# Nanobody mutations against a DUF3060 domain-containing protein

The target is a DUF3060 domain-containing protein from Roseateles.

Target sequence: MICTIAIAALPLSVHAQPKGVGAIEVNDKVISISGNGHQRTFPCNGRKLEVMGSDHVVTTTGECSHVDVSGANNTVNTAIQAKGVLEVAGANQKVNWKAAGEIRQEISGSDHRIVRVP

Starting nanobody, numbered sequentially along the chain: QVQLVESGGGLVQAGGSLRLSCAASGRDFVILIWGWFRQAPGKERDIVAAILPGSNFSYYADSVKGRFTISRDNAKNTVYLQMNSLKPEDTAVYYCNAKWRLPDGVERYRSWGQGTQVTVSS

All structures and binding effects described here are computed predictions, not measurements.

## Round 1: I33M+Y59D+R108H

In the starting binder, CDR1 residue I33 grazes target G53 and S70, CDR2 residue Y59 rests on target A72 and A91, and CDR3 residue R108 forms salt bridges with target E25 and E50. After I33M+Y59D+R108H, the binder is predicted to bind far more loosely, and the mutations are discarded. No reliable pose emerges. Histidine is shorter than arginine and mostly uncharged, so it may serve the glutamates poorly, but the three effects cannot be separated.

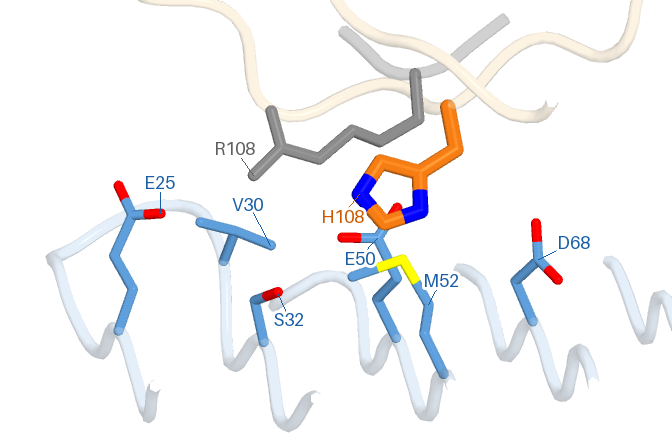
R108H, overlaid on the earlier pose near target E25 and E50, with the old side chain gray, the new one orange and target residues blue. Here and below, any dashes link polar atoms that lie close in one sampled model; the text follows the consensus of the predictions, so the two can differ.

## Round 2: L52S

Binder L52, in CDR2, lies against target G35. Under L52S, predicted affinity goes down, so the starting binder remains the working design. The variant cannot be placed with confidence. Glycine leaves the target's backbone exposed, and a small, polar serine may cover it less well than leucine.

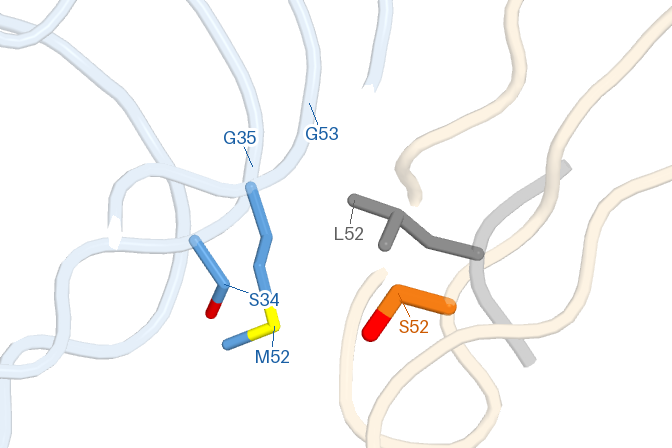
L52S beside target G35, M52 and G53.

## Round 3: R108L

Binder R108 pairs with target E25 and E50. The binder bearing R108L is predicted to stick far worse than the working design and is rejected. Its pose is uncertain. Leucine offers no positive charge, and this single mutation suggests that the acidic patch needs one here.

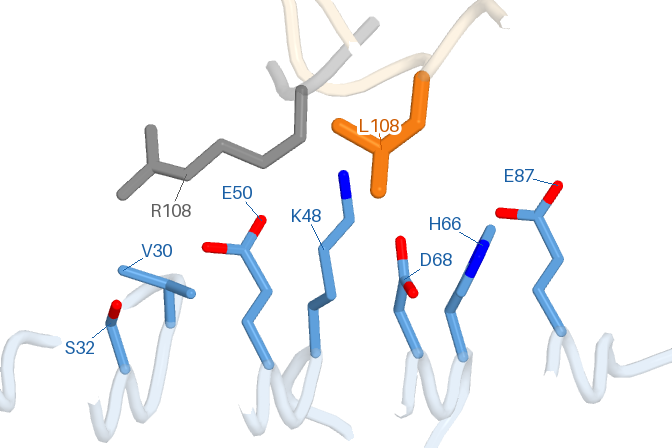
R108L near target K48, E50 and D68.

## Round 4: L32R+I33W

In CDR1, binder L32 leans on target M52, while I33 only brushes target G53 and S70. After L32R+I33W, the binder is expected to bind tighter and becomes the working design.

R32 keeps the contact with target M52, adding a hydrogen bond to target S32 and a salt bridge to E50. W33 settles against target M52 and S70, although binder L52 loosens its contact with target G35. Arginine plausibly suits a spot where methionine borders an acid, and tryptophan covers more surface, but neither mutation earns the credit alone.

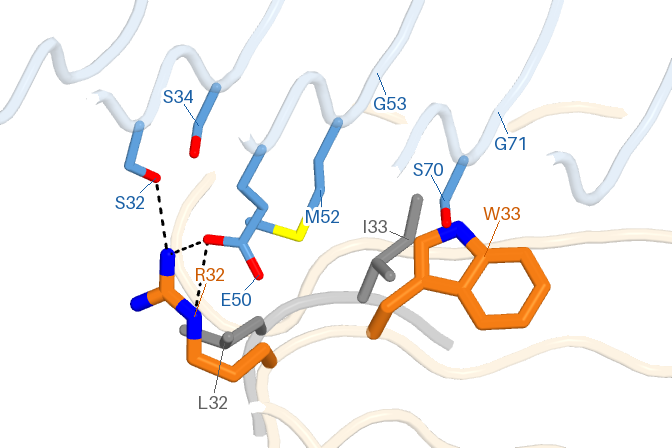
L32R+I33W among target S32, E50, M52 and S70.

## Round 5: Y59R+R110I

Binder Y59 touches target A72. In CDR3, R110 forms salt bridges with target D68 and E87 and a hydrogen bond with S70. Under Y59R+R110I, computed affinity falls sharply, and the working design stands. No dependable pose is found. The pair puts a charge beside an alanine and removes one from beside acids, and either could be costly.

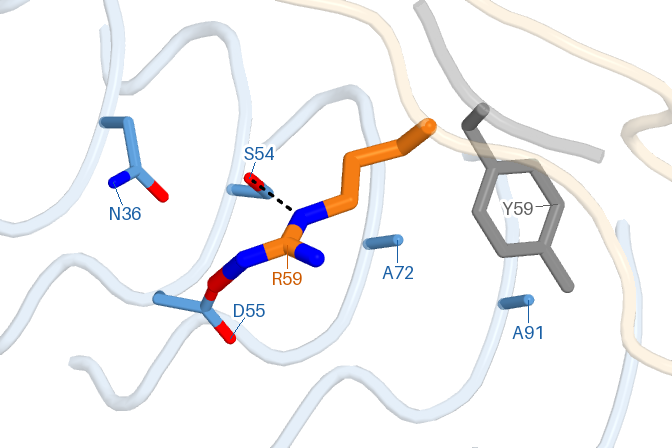
Y59R near target S54, A72 and A91.

## Round 6: W33E+L52E

Binder W33 covers target M52 and S70, while L52 now only skims target G35 and M52. The binder bearing W33E+L52E is expected to stick worse than the working design and is set aside.

E33 hydrogen-bonds to target S70 and the G71 backbone, and E52 to the backbone of target G35 and G53. Binder K99 takes over R110's hydrogen bond to target S70. The new bonds apparently fail to repay the lost nonpolar contact and the cost of bringing acids toward an already acidic face.

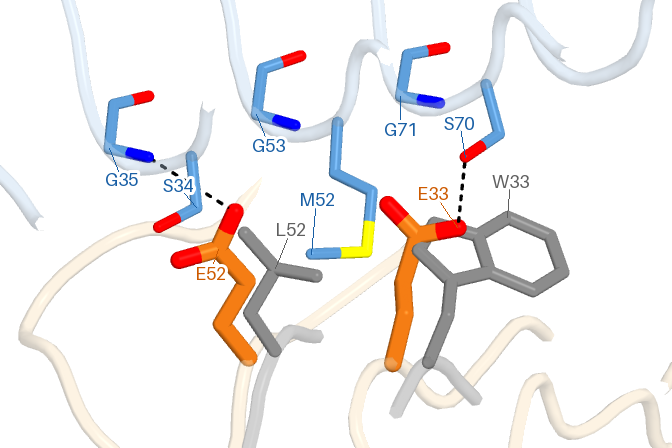
W33E+L52E beside target G35, G53, S70 and G71.

## Round 7: F57L

In CDR2, binder F57 sits over target G53 and S54. After F57L, the binder is predicted to bind about as before, and phenylalanine is retained. L57 meets target G35 and N36 instead, and binder L52 regains its contact with G35. One set of contacts seems to replace another of similar worth.

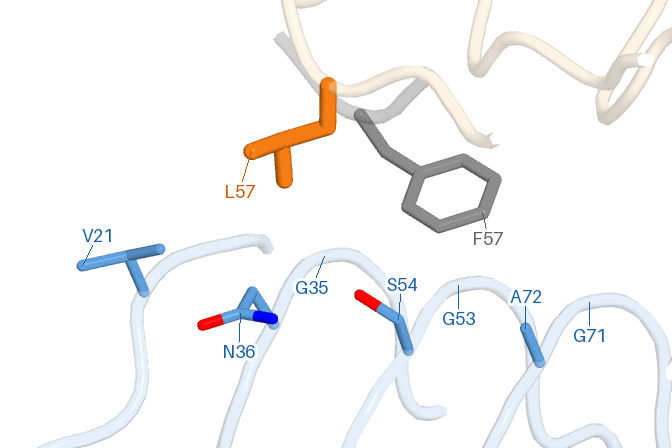
F57L among target G35, N36, G53 and S54.

## Round 8: W33F+L52K

Binder W33 rests on target M52 and S70, and L52 lies at the fringe of target G35 and M52. Under W33F+L52K, predicted affinity drops steeply, and neither mutation is kept. The complex has no trustworthy pose. The smaller ring may cover less of the target, or lysine may lack a partner for its charge.

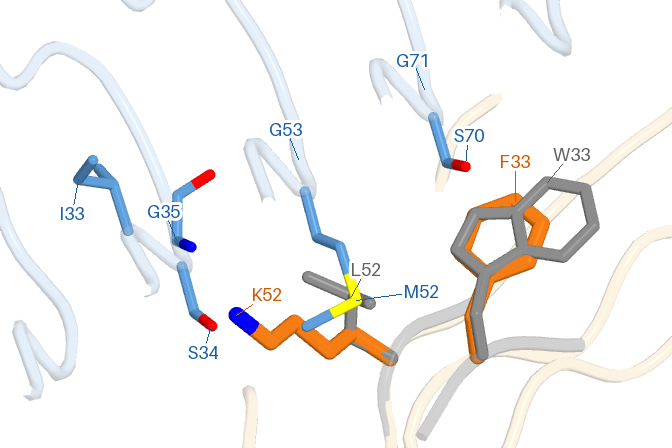
W33F+L52K, overlaid on the earlier pose near target G35, M52 and S70.

## Round 9: R32V+L52Q

Binder R32 engages target S32, E50 and M52, whereas L52 makes only glancing contact with target G35 and M52. The binder bearing R32V+L52Q is predicted to stick worse than the working design, which stays in place. V32 makes no lasting contact, and Q52 merely brushes target S34. Valine lacks arginine's reach and charge, a plausible cause, although glutamine may contribute.

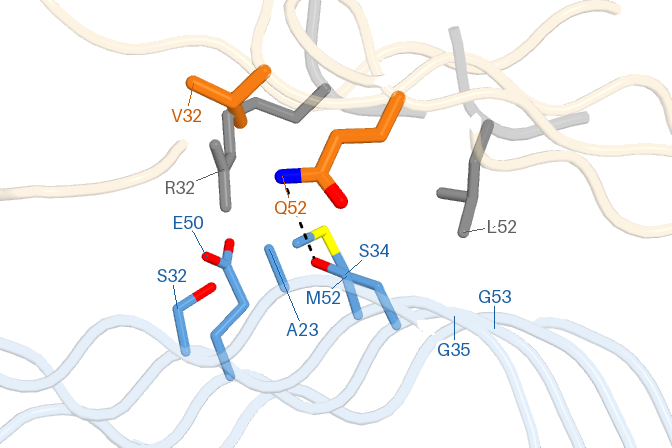
R32V+L52Q near target S32, S34, E50 and M52.

## Round 10: L52V+E107Q

Binder L52 grazes target G35 and M52, and CDR3 residue E107 forms a salt bridge with target K48. After L52V+E107Q, the binder is expected to bind much as before, and the pair is not adopted. Neither new residue holds a steady contact. This suggests that the K48 bridge contributes little, and that a smaller nonpolar residue is tolerated at binder position 52.

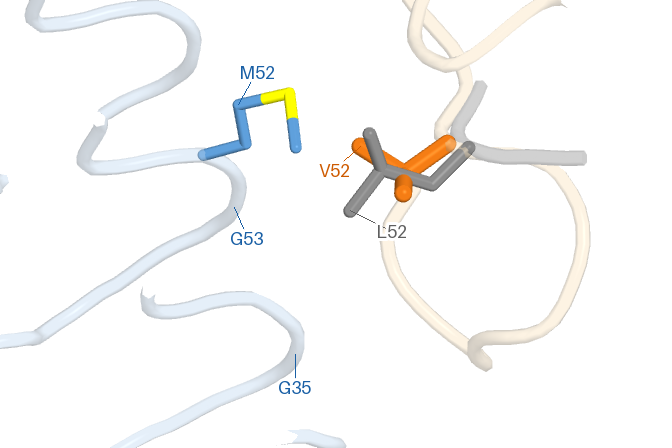
L52V near target G35, M52 and G53.

## Round 11: R110Y

Binder R110 links target D68, E87 and S70. Under R110Y, modelled affinity goes down, so arginine stays. Y110 retains only a hydrogen bond to target D68, and binder framework residue R45 loses its backbone hydrogen bond with target G109. A neutral hydroxyl appears to be a poor substitute for a positive group spanning neighbouring acids.

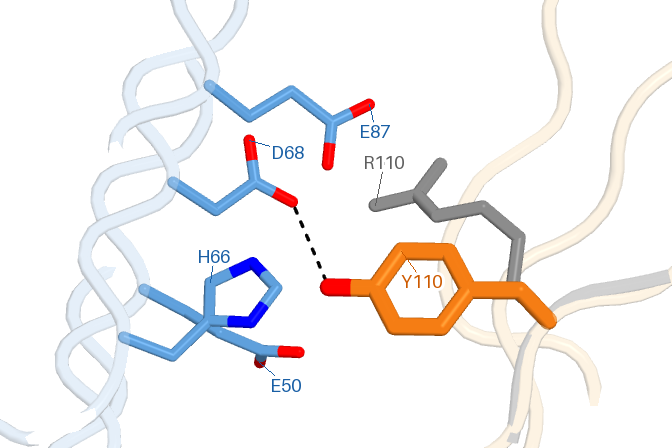
R110Y near target D68 and E87, with the earlier binder overlaid on the new pose.

## Round 12: K99T+E107P+R108Y

These binder CDR3 residues all form salt bridges: K99 with target D68, E107 with K48, and R108 with E50. The binder bearing K99T+E107P+R108Y is expected to stick far worse than the working design and is dropped. It finds no convincing pose. Losing positive charge opposite the acids is a likely cause, and proline may also distort the loop.

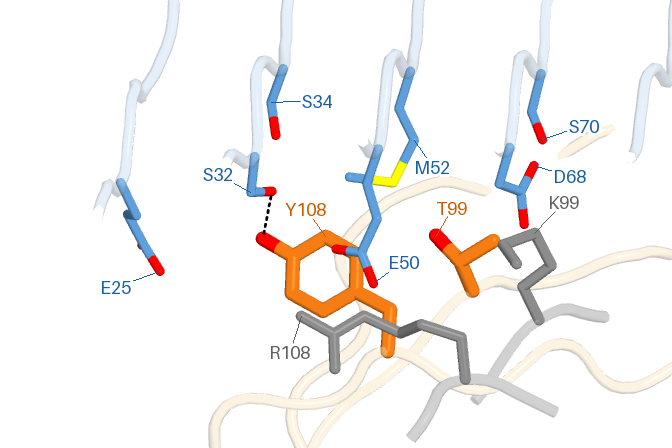
K99T and R108Y near target E25, E50 and D68.

## Round 13: V106I+E107K+R110T

In CDR3, binder V106 touches target K29, E107 pairs with K48, and R110 reaches D68, E87 and S70. After V106I+E107K+R110T, the binder is predicted to bind more loosely, leaving the working design unchanged.

I106 still touches target K29 and adds a backbone hydrogen bond to K48, which K107 scarcely contacts. T110 hydrogen-bonds to target E87, while binder K99 gains a salt bridge to E87 and contact with S70. This rearrangement probably makes up only partly for the lost arginine, though placing lysine near target K48 could also hurt.

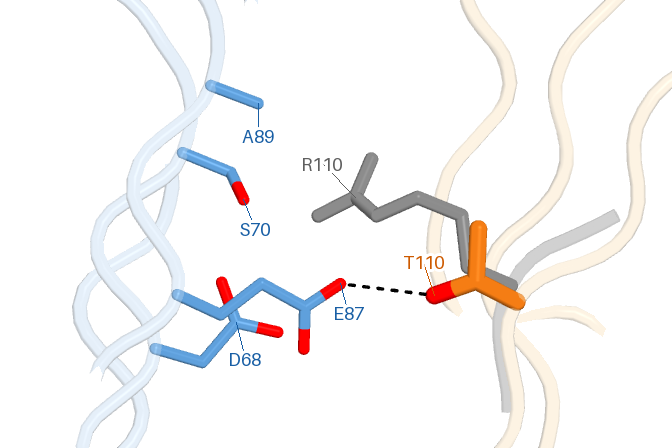
R110T beside target D68, S70 and E87.

## Round 14: L52M+G54E+P103V

Binder L52 lightly touches target G35 and M52, while G54 in CDR2 and P103 in CDR3 have no stable contact. Under L52M+G54E+P103V, predicted affinity goes up, and all three mutations enter the working design.

The binder's new M52 nestles against the target's M52, perhaps because its flexible, unbranched chain reaches further than leucine. Binder E54 and V103 still make no steady contact, so the contacts do not explain any part they play, and the gain cannot be assigned to methionine alone.

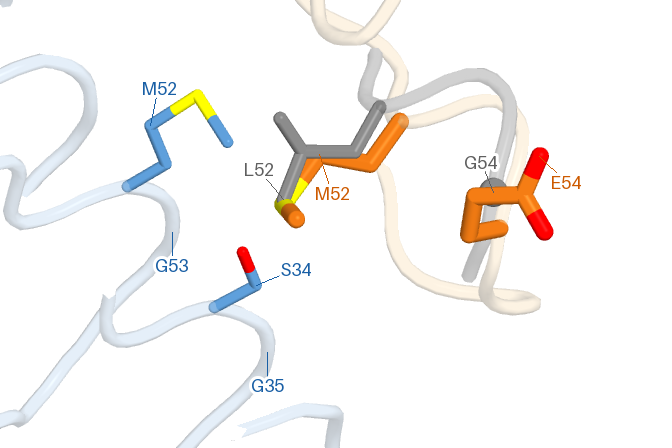
L52M and G54E near target G35, M52 and G53.

## Round 15: R32K+E107P+R108F

Binder R32 contacts target S32, E50 and M52, E107 pairs with K48, and R108 bridges E25 and E50. The binder bearing R32K+E107P+R108F is predicted to stick far worse than the working design and is not kept.

The pose shifts. K32 keeps only target M52, and P107 grazes E50. F108 lies against target E50 and M52, with backbone hydrogen bonds to K48 and E50. Binder F57 loses target G53, and K99 loses E50. Target E50 is thus stripped of its salt bridges, which an aromatic ring seemingly cannot replace.

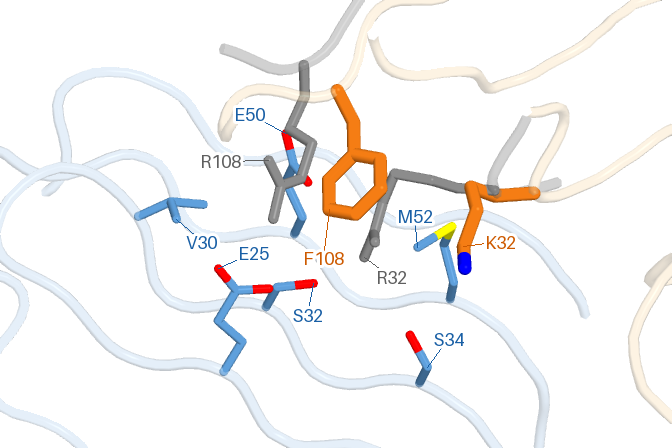
R32K and R108F among target E25, S32, E50 and M52.

## Round 16: K99V+R110H

Binder K99 lies across target M52 and pairs with E50 and D68, while R110 engages D68, E87 and S70. After K99V+R110H, the binder is expected to bind far more loosely, and both mutations are rejected. No pose is well supported. The shorter, largely neutral replacements presumably leave target D68 without a charged partner.

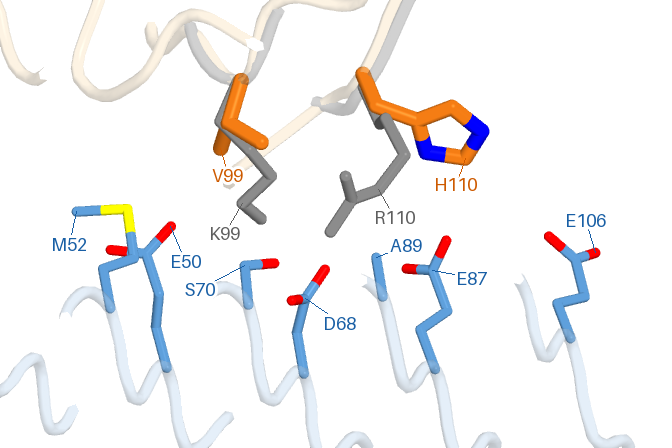
K99V+R110H, overlaid on the earlier pose near target E50, D68 and E87.

## Round 17: F57W

Binder F57 rests on target G53 and S54. Under F57W, computed affinity rises, and the mutation is carried forward.

W57 keeps these contacts, extends to target G71 and hydrogen-bonds to S54. Binder framework residue D46 also gains a hydrogen bond to target S110. Tryptophan's broad ring, with its NH donor, probably suits these glycine- and serine-rich loops better than either phenylalanine or leucine.

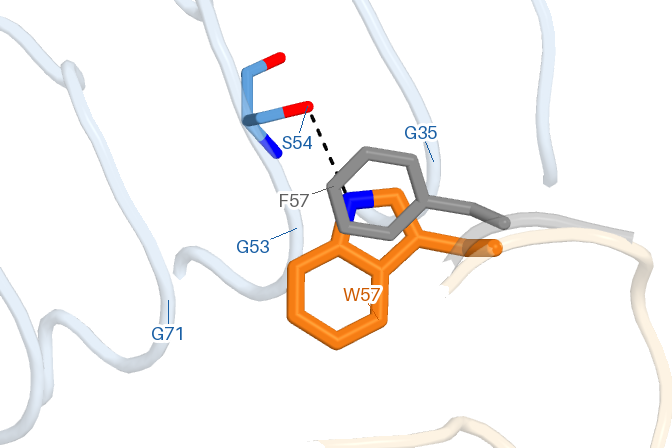
F57W beside target G53, S54 and G71.

## What the target wants from a binder

The best design carries L32R+I33W+L52M+G54E+F57W+P103V. It is predicted to bind far better than the starting nanobody, with a confidently modelled interface.

Final sequence: QVQLVESGGGLVQAGGSLRLSCAASGRDFVIRWWGWFRQAPGKERDIVAAIMPESNWSYYADSVKGRFTISRDNAKNTVYLQMNSLKPEDTAVYYCNAKWRLVDGVERYRSWGQGTQVTVSS

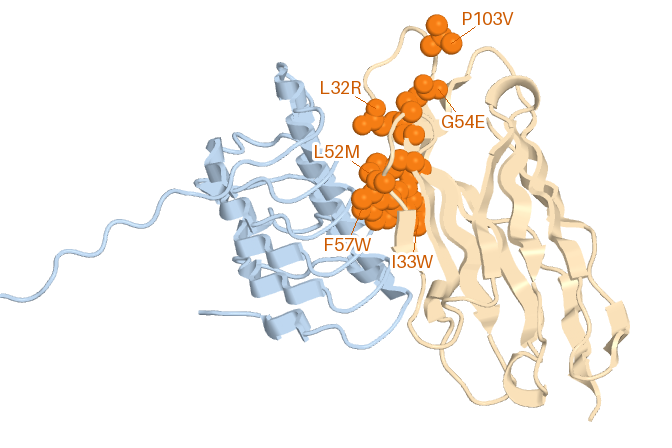
The final complex, with the target pale blue, the binder pale orange and side chains that differ from the start as orange spheres.

The predictions favor long, positively charged side chains opposite the acids on the target's strands. Binder R108 serves target E25 and E50, R110 serves D68 and E87, K99 spans E50 and D68, and R32 adds to E50. The evidence is firmest for R108 and R110, where single substitutions weaken predicted binding.

They also favor large, uncharged side chains around target M52 and the neighbouring loops: W33 and M52 on the binder against that methionine, and W57 over target G53, S54 and G71. Of the adopted mutations, only F57W is tested alone. Binder Y59 covers target A72 and A91, and framework residues F37, I47 and W112 rest on target G90, A91 and S108, though their individual worth is unknown. The salt bridge from binder E107 appears dispensable.

The predictions argue against neutral replacements for the binder's basic contact residues, even aromatic ones. They also disfavor polar or charged residues at binder position 52 and charges at 33 or 59, although most of this evidence comes from combined mutations. New hydrogen bonds alone do not appear to offset lost charge pairing or nonpolar coverage.